Interviewer: The target is an HTH cro/C1-type domain-containing protein from Burkholderiales, possibly just one domain of it: MKNADDTAEYIKNANKMLDAVIAKLGLKNDAALSRRLEVAPPVISKIRHGRLRVGASILISLHETSNFSIAELKSFF

The starting binder is a nanobody: QVKLQESGGGLVQPGGSLRLSCASSVPVSSFDWMGWYRQAPGKQRELVAGINSDGKTDYADSVKGRFTISRDDAKNTVFLQMNSLTTEDTAVYYCNALKFYSDDFAQYWGQGTQVTVSS

Backbone model:
Amino acid sequence: MKNADDTAEYIKNANKMLDAVIAKLGLKNDAALSRRLEVAPPVISKIRHGRLRVGASILISLHETSNFSIAELKSFF
Amino acid sequence: QVKLQESGGGLVQPGGSLRLSCASSVPVSSFDWMGWYRQAPGKQRELVAGINSDGKTDYADSVKGRFTISRDDAKNTVFLQMNSLTTEDTAVYYCNALKFYSDDFAQYWGQGTQVTVSS
């Protein structure tokens, strides 16, 4: 079981990754990101709040839409 | 199998109304979120309206005040009431449902129903 500091750091890093993708694509907000990824808005919201981890499907979608490599996306963690 | 079936599309004149239905093969109360998307030819599919499990709704700016999403658990159906339609509303409308699992999620899509607003 991870301690609270590791979990909080993971959540912070996931949020930085999403912010970086939003900035790179010139998007206005999470709603715009969810549209680009074709995922329902609650998916992004849950990732931001640590209720859903960044899984393979989200990483692949981010890679395909943003041109960040998988390695670059993983480097946020 | 989860199956979503849209109905209620058709041809309507500008200013008219339509009510779309999305029937689910499983209880709609089992989903965490349901929504309506639409896709006009040559355009990206866009979210039109969503409703979460506690009944809270949200709408795209372009339809706010004209469209109403609702959920009827007894009928296992989500509706989209569309009023004051314009030609800009012409699109295929898709029902979408979202279910979260412990560390994952699933989305389900209907086949779509055509809405055409033309004089």

Where do they meet?

Designer: The site includes target P41, P42, V43, K46, S57, I58 and S61 in helices, and E38, V39, A40, R51, L52, R53 and G55 in loops. Numbering is sequential along each chain, with no antibody scheme. All structures and outcomes here are computed, not measured.

Interviewer: Binder W33, in CDR1, rests against target A40, P41 and P42. Would W33Y tighten or loosen the grip?

Designer: Neither, the prediction suggests. Tyrosine covers the same residues, so either aromatic ring seems to suit these prolines. We keep W33.

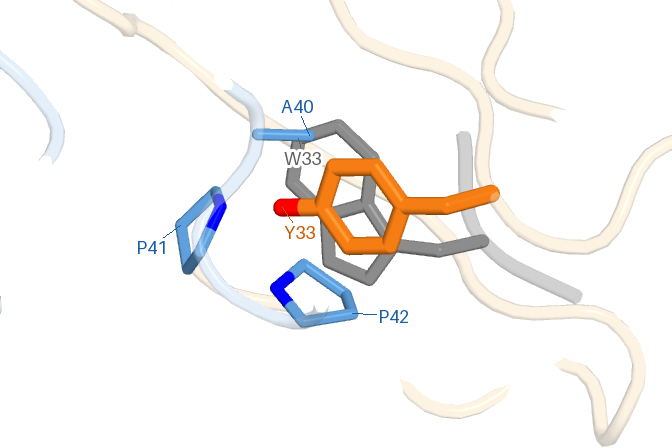
W33Y beside target A40, P41 and P42, with the old side chain gray, the new one orange and target residues blue. In every panel, a dashed line is a polar contact in that particular model; some don't hold up in repeat predictions, and the text doesn't count them.

Interviewer: Binder D104, in CDR3, grazes target L52. Does D104M leave binding unchanged?

Designer: Yes, predicted binding is about the same. Methionine also only brushes L52, probably burying little extra surface. The change is set aside.

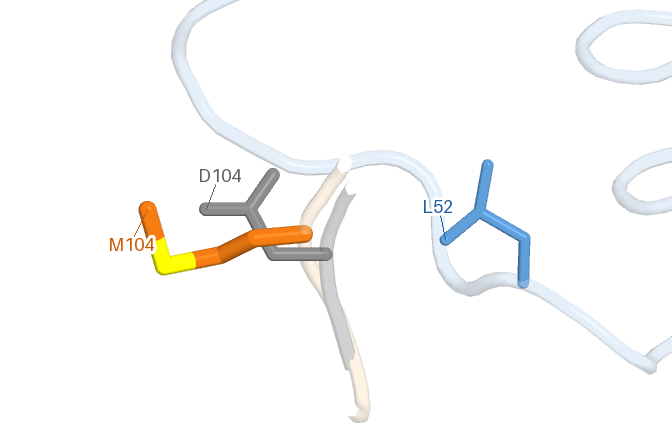
D104M beside target L52.

Interviewer: In CDR3, N96 skims target A40, while F105 lies against target V39, V43, L52 and I58. Is binding impaired by N96F with F105V?

Designer: Yes, severely in the model, so both are dropped. No reliable pose emerges. Valine may underfill that hydrophobic patch, or phenylalanine may crowd position 96; this candidate cannot separate the two.

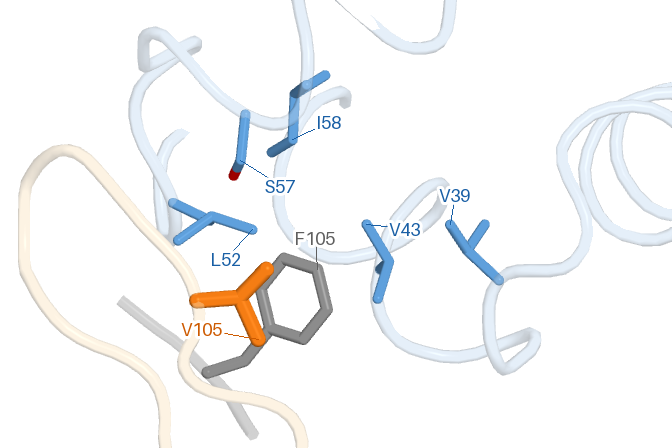
F105V with target V39, V43, L52, S57 and I58.

Interviewer: CDR3's L98 sits against target A40, P42 and V43. Up, down, or flat: binding after L98N?

Designer: Flat, as computed, and L98 stays. Asparagine only grazes A40 and V43, and binder Q107 loses its contacts with target V39 and A40. A new backbone hydrogen bond between binder S102 and target R53 may compensate.

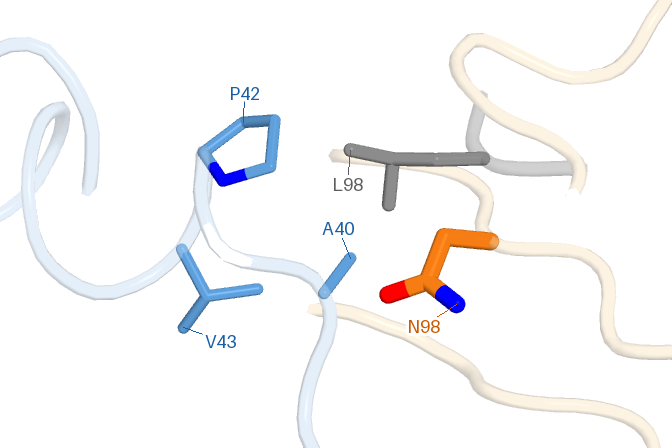
L98N with target A40, P42 and V43.

Interviewer: F100, also in CDR3, leans on target P42, V43 and K46. Would F100G tighten or loosen the grip?

Designer: Loosen it greatly, by prediction, so it is rejected. The binder cannot be placed confidently. Glycine removes the side chain and frees the backbone, which may leave the loop too floppy.

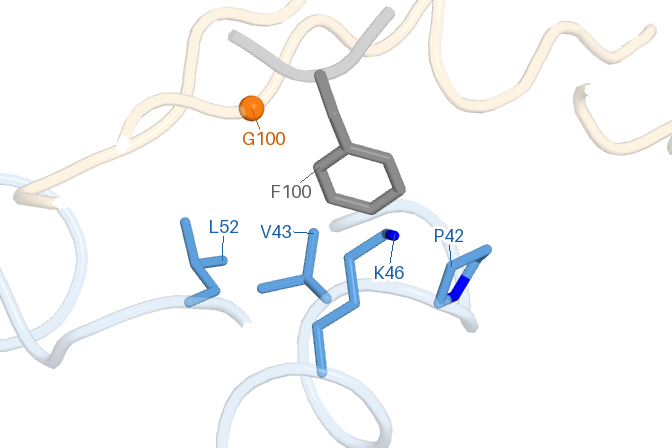
F100G with target P42, V43, K46 and L52.

Interviewer: Binder L98 covers target A40, P42 and V43, and CDR3's D103 brushes target L52 and R53. Does L98A with D103G leave binding unchanged?

Designer: No, modelled binding drops sharply, and neither is kept. There is no trustworthy pose to inspect. Lost packing at 98, added flexibility at 103, or both could be responsible.

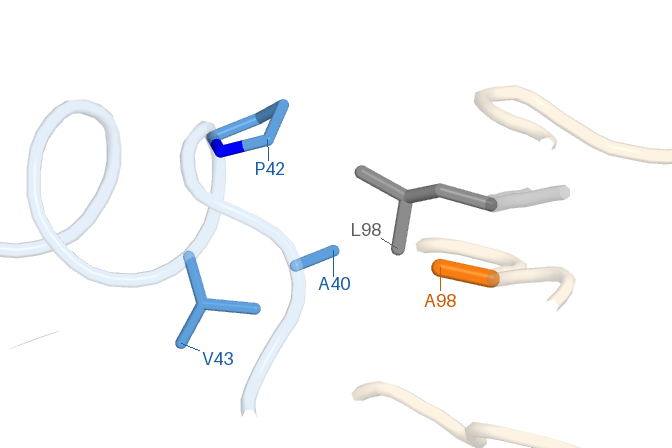
L98A with target A40, P42 and V43.

Interviewer: Back to binder D104 and its glancing contact with target L52. Is binding impaired by D104F?

Designer: Yes, it is predicted to weaken, so D104 stays. The ring hardly reaches L52, and the salt bridge from framework R45 to target E38 disappears. That loss may matter, though the local contacts don't explain it.

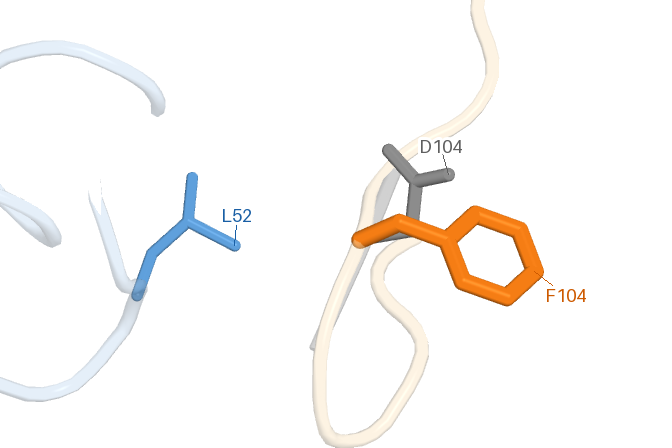
D104F beside target L52.

Interviewer: Binder D103 skims target L52 and R53. CDR3's Q107 hydrogen-bonds to the target backbone at E38 and A40 and rests on V39. Up, down, or flat after D103I with Q107M?

Designer: Flat, in the prediction, and neither carries forward. Isoleucine settles against R53, while methionine keeps V39 but gives up the hydrogen bonds. A gain and a loss may cancel.

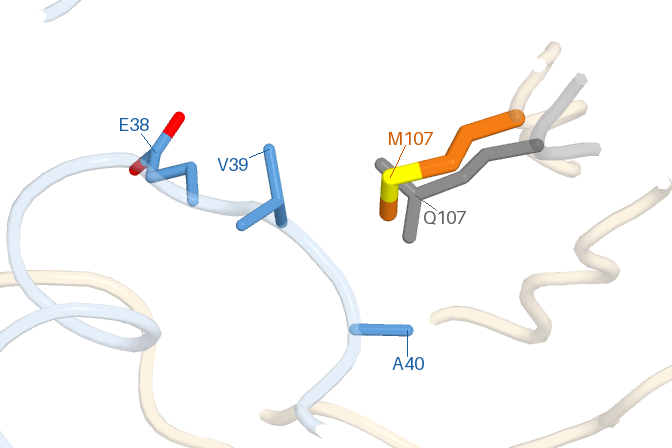
Q107M with target E38, V39 and A40.

Interviewer: Binder F100 still meets target P42, V43 and K46. Would F100T tighten or loosen the grip?

Designer: Tighten it, the model predicts, and this becomes the working design. Threonine lies against K46 and hydrogen-bonds to it, and binder S102 gains a backbone bond to target R53. Its hydroxyl plausibly suits the lysine, while its branched side chain may restrain the loop as glycine cannot.

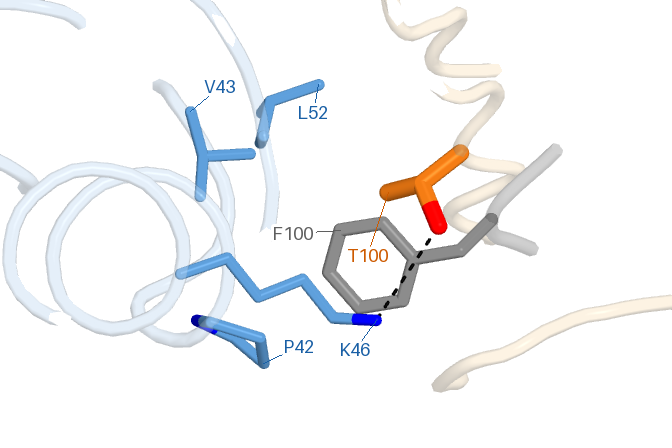
F100T with target P42, V43, K46 and L52.

Interviewer: CDR3's S102 now has that bond to R53, and F105 contacts target V39, V43, L52, S57 and I58. Does S102W with F105Y leave binding unchanged?

Designer: No, predicted binding rises substantially, and both join the working design. Tryptophan keeps the backbone bond and lies against R53, while tyrosine retains V39, V43 and I58. Binder D103 gains a backbone bond to target G55, although binder R45 loses its salt bridge. A broad ring against arginine is often favorable, but neither change can take the credit alone.

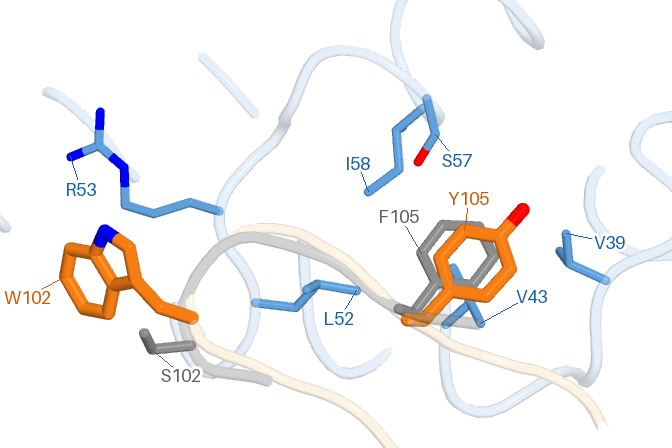
S102W and F105Y with target V39, V43, L52, R53, S57 and I58.

Interviewer: Binder W33 covers target A40, P41 and P42, and W102 holds target R53 by backbone and side chain. Is binding impaired by W33Y with W102D?

Designer: Yes, impaired in the model, so both tryptophans stay. Tyrosine keeps the same contacts. Aspartate keeps the backbone bond but loses the packing on R53, and the bond to target G55 goes. The R45 salt bridge returns and binder Y105 reaches target S57, apparently without compensating. Since W33Y alone is neutral in the starting design, W102D is the likelier cause.

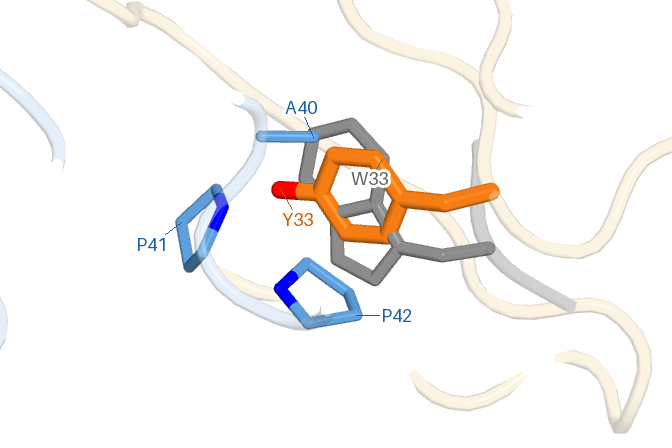
W33Y with target A40, P41 and P42.

Interviewer: D58, in CDR2, has no lasting contact with the target. Up, down, or flat after D58E?

Designer: Flat, by prediction. The longer glutamate just reaches target P41, probably too lightly to matter. We keep D58.

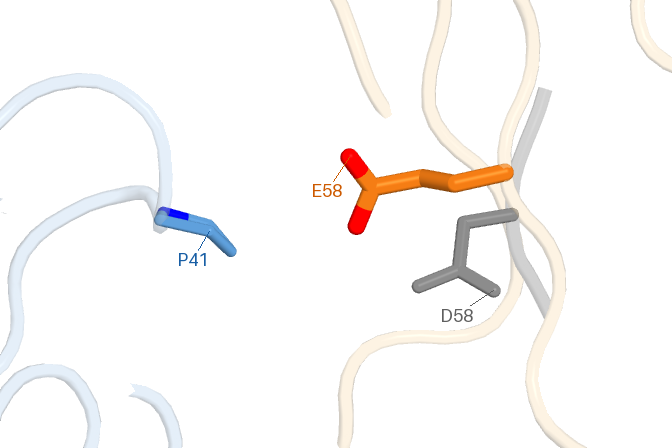
D58E beside target P41.

Interviewer: Binder L98 sits on target A40, P42 and V43, while Q107 bonds to the backbone of target E38 and A40 and touches V39. Would L98V with Q107Y tighten or loosen the grip?

Designer: Loosen it a great deal, as modelled, and both are discarded. No dependable pose remains. Valine may fit poorly, or tyrosine may be too bulky for glutamine's place, but these are guesses.

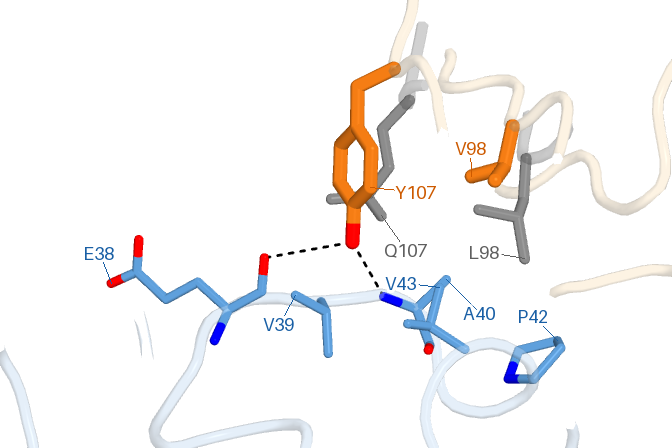
L98V and Q107Y with target E38, V39, A40, P42 and V43.

Interviewer: CDR2's N52 makes no consistent target contact, and binder W102 bonds to and lies against target R53. Does N52D with W102L leave binding unchanged?

Designer: No, computed binding goes down, so neither is adopted. Position 52 still makes no stable contact. Leucine keeps both interactions with R53, but the bond from binder D103 to target G55 is lost again. Tryptophan may support that loop shape better, though the added charge at 52 could also contribute.

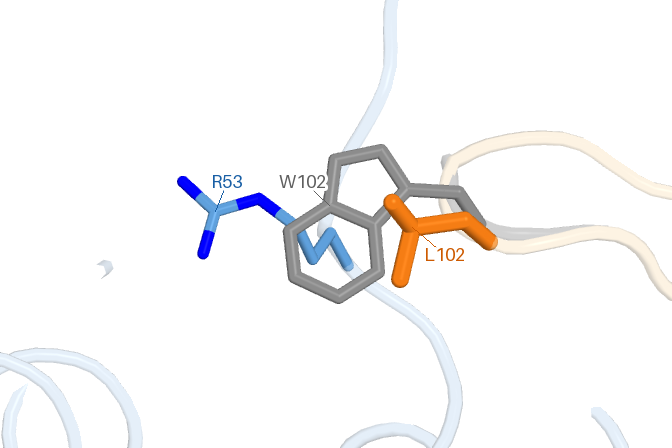
W102L beside target R53.

Interviewer: D32, in CDR1, rests against target K46. Is binding impaired by D32G?

Designer: Yes, the predicted loss is large, and D32 stays. Glycine loses that contact, although binder Y105 picks up target L52 and S57. Aspartate's negative charge probably complements the lysine, and glycine may also loosen CDR1.

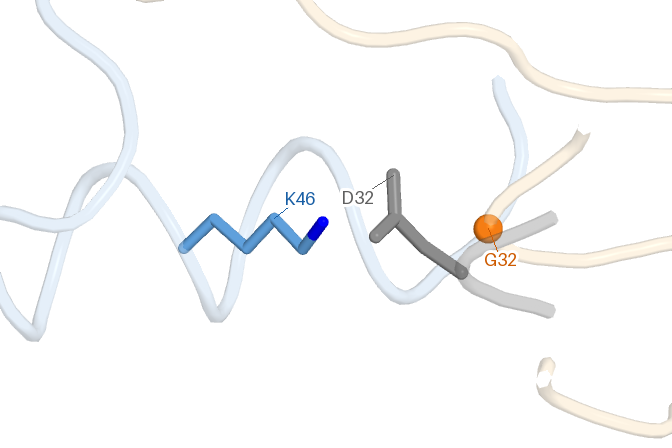
D32G beside target K46.

Interviewer: In the working design, binder D104 hydrogen-bonds to target S57. Up, down, or flat after D104Q?

Designer: Up, in the prediction, and the change is kept. Glutamine trades that bond for light contacts with target L52, R53, S57 and I58, which don't clearly explain the gain. An uncharged polar side chain may suit this spot, though the methionine and phenylalanine candidates have a different CDR3 around them, limiting the comparison.

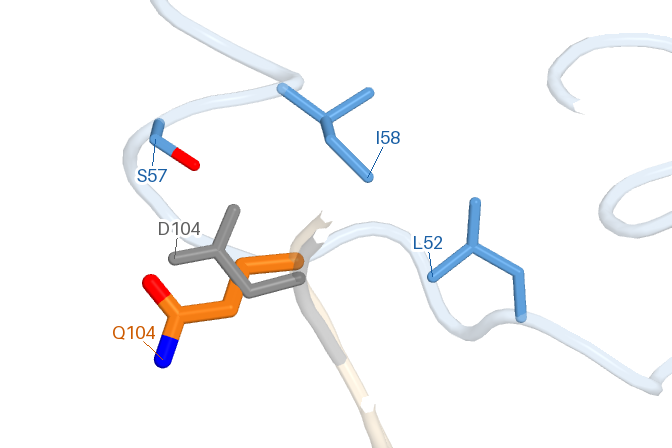
D104Q with target L52, S57 and I58.

Interviewer: Which design comes out best overall?

Designer: The one carrying F100T, S102W, D104Q and F105Y, with a confidently modelled interface and far better predicted binding than the start: QVKLQESGGGLVQPGGSLRLSCASSVPVSSFDWMGWYRQAPGKQRELVAGINSDGKTDYADSVKGRFTISRDDAKNTVFLQMNSLTTEDTAVYYCNALKTYWDQYAQYWGQGTQVTVSS

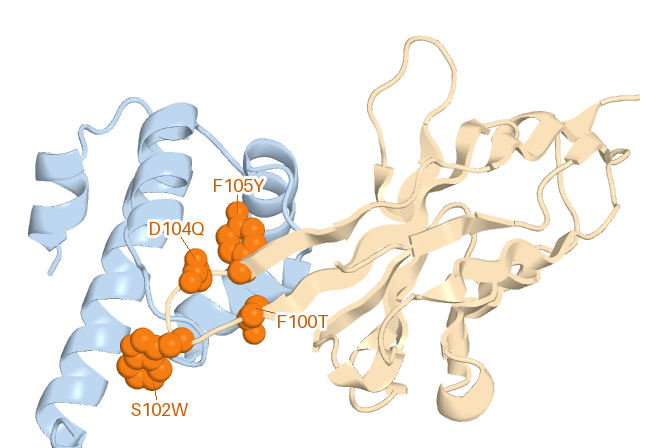
The final complex, with the target pale blue, the binder pale orange and side chains that differ from the start as orange spheres.

Interviewer: So what does this target want from a binder?

Designer: The predictions favor aromatic cover for its nonpolar patches: tryptophan or tyrosine at binder 33 over target P41 and P42, and Y105 over target V39, V43 and I58. That tyrosine comes paired with W102 against target R53, in a loop whose backbone bonds to target R53 and G55. Beside target K46, they favor acidic D32 and small, polar T100, and at binder 104, glutamine. Binder L47 on target P41, L98 on A40, P42 and V43, and Q107 along the target backbone complete the interface, while the R45 salt bridge appears dispensable.

They disfavor glycine at binder 32 or 100 and phenylalanine at 104. Aspartate or leucine at 102, alanine or valine at 98, and valine at 105 also look risky, though each is seen only alongside another change.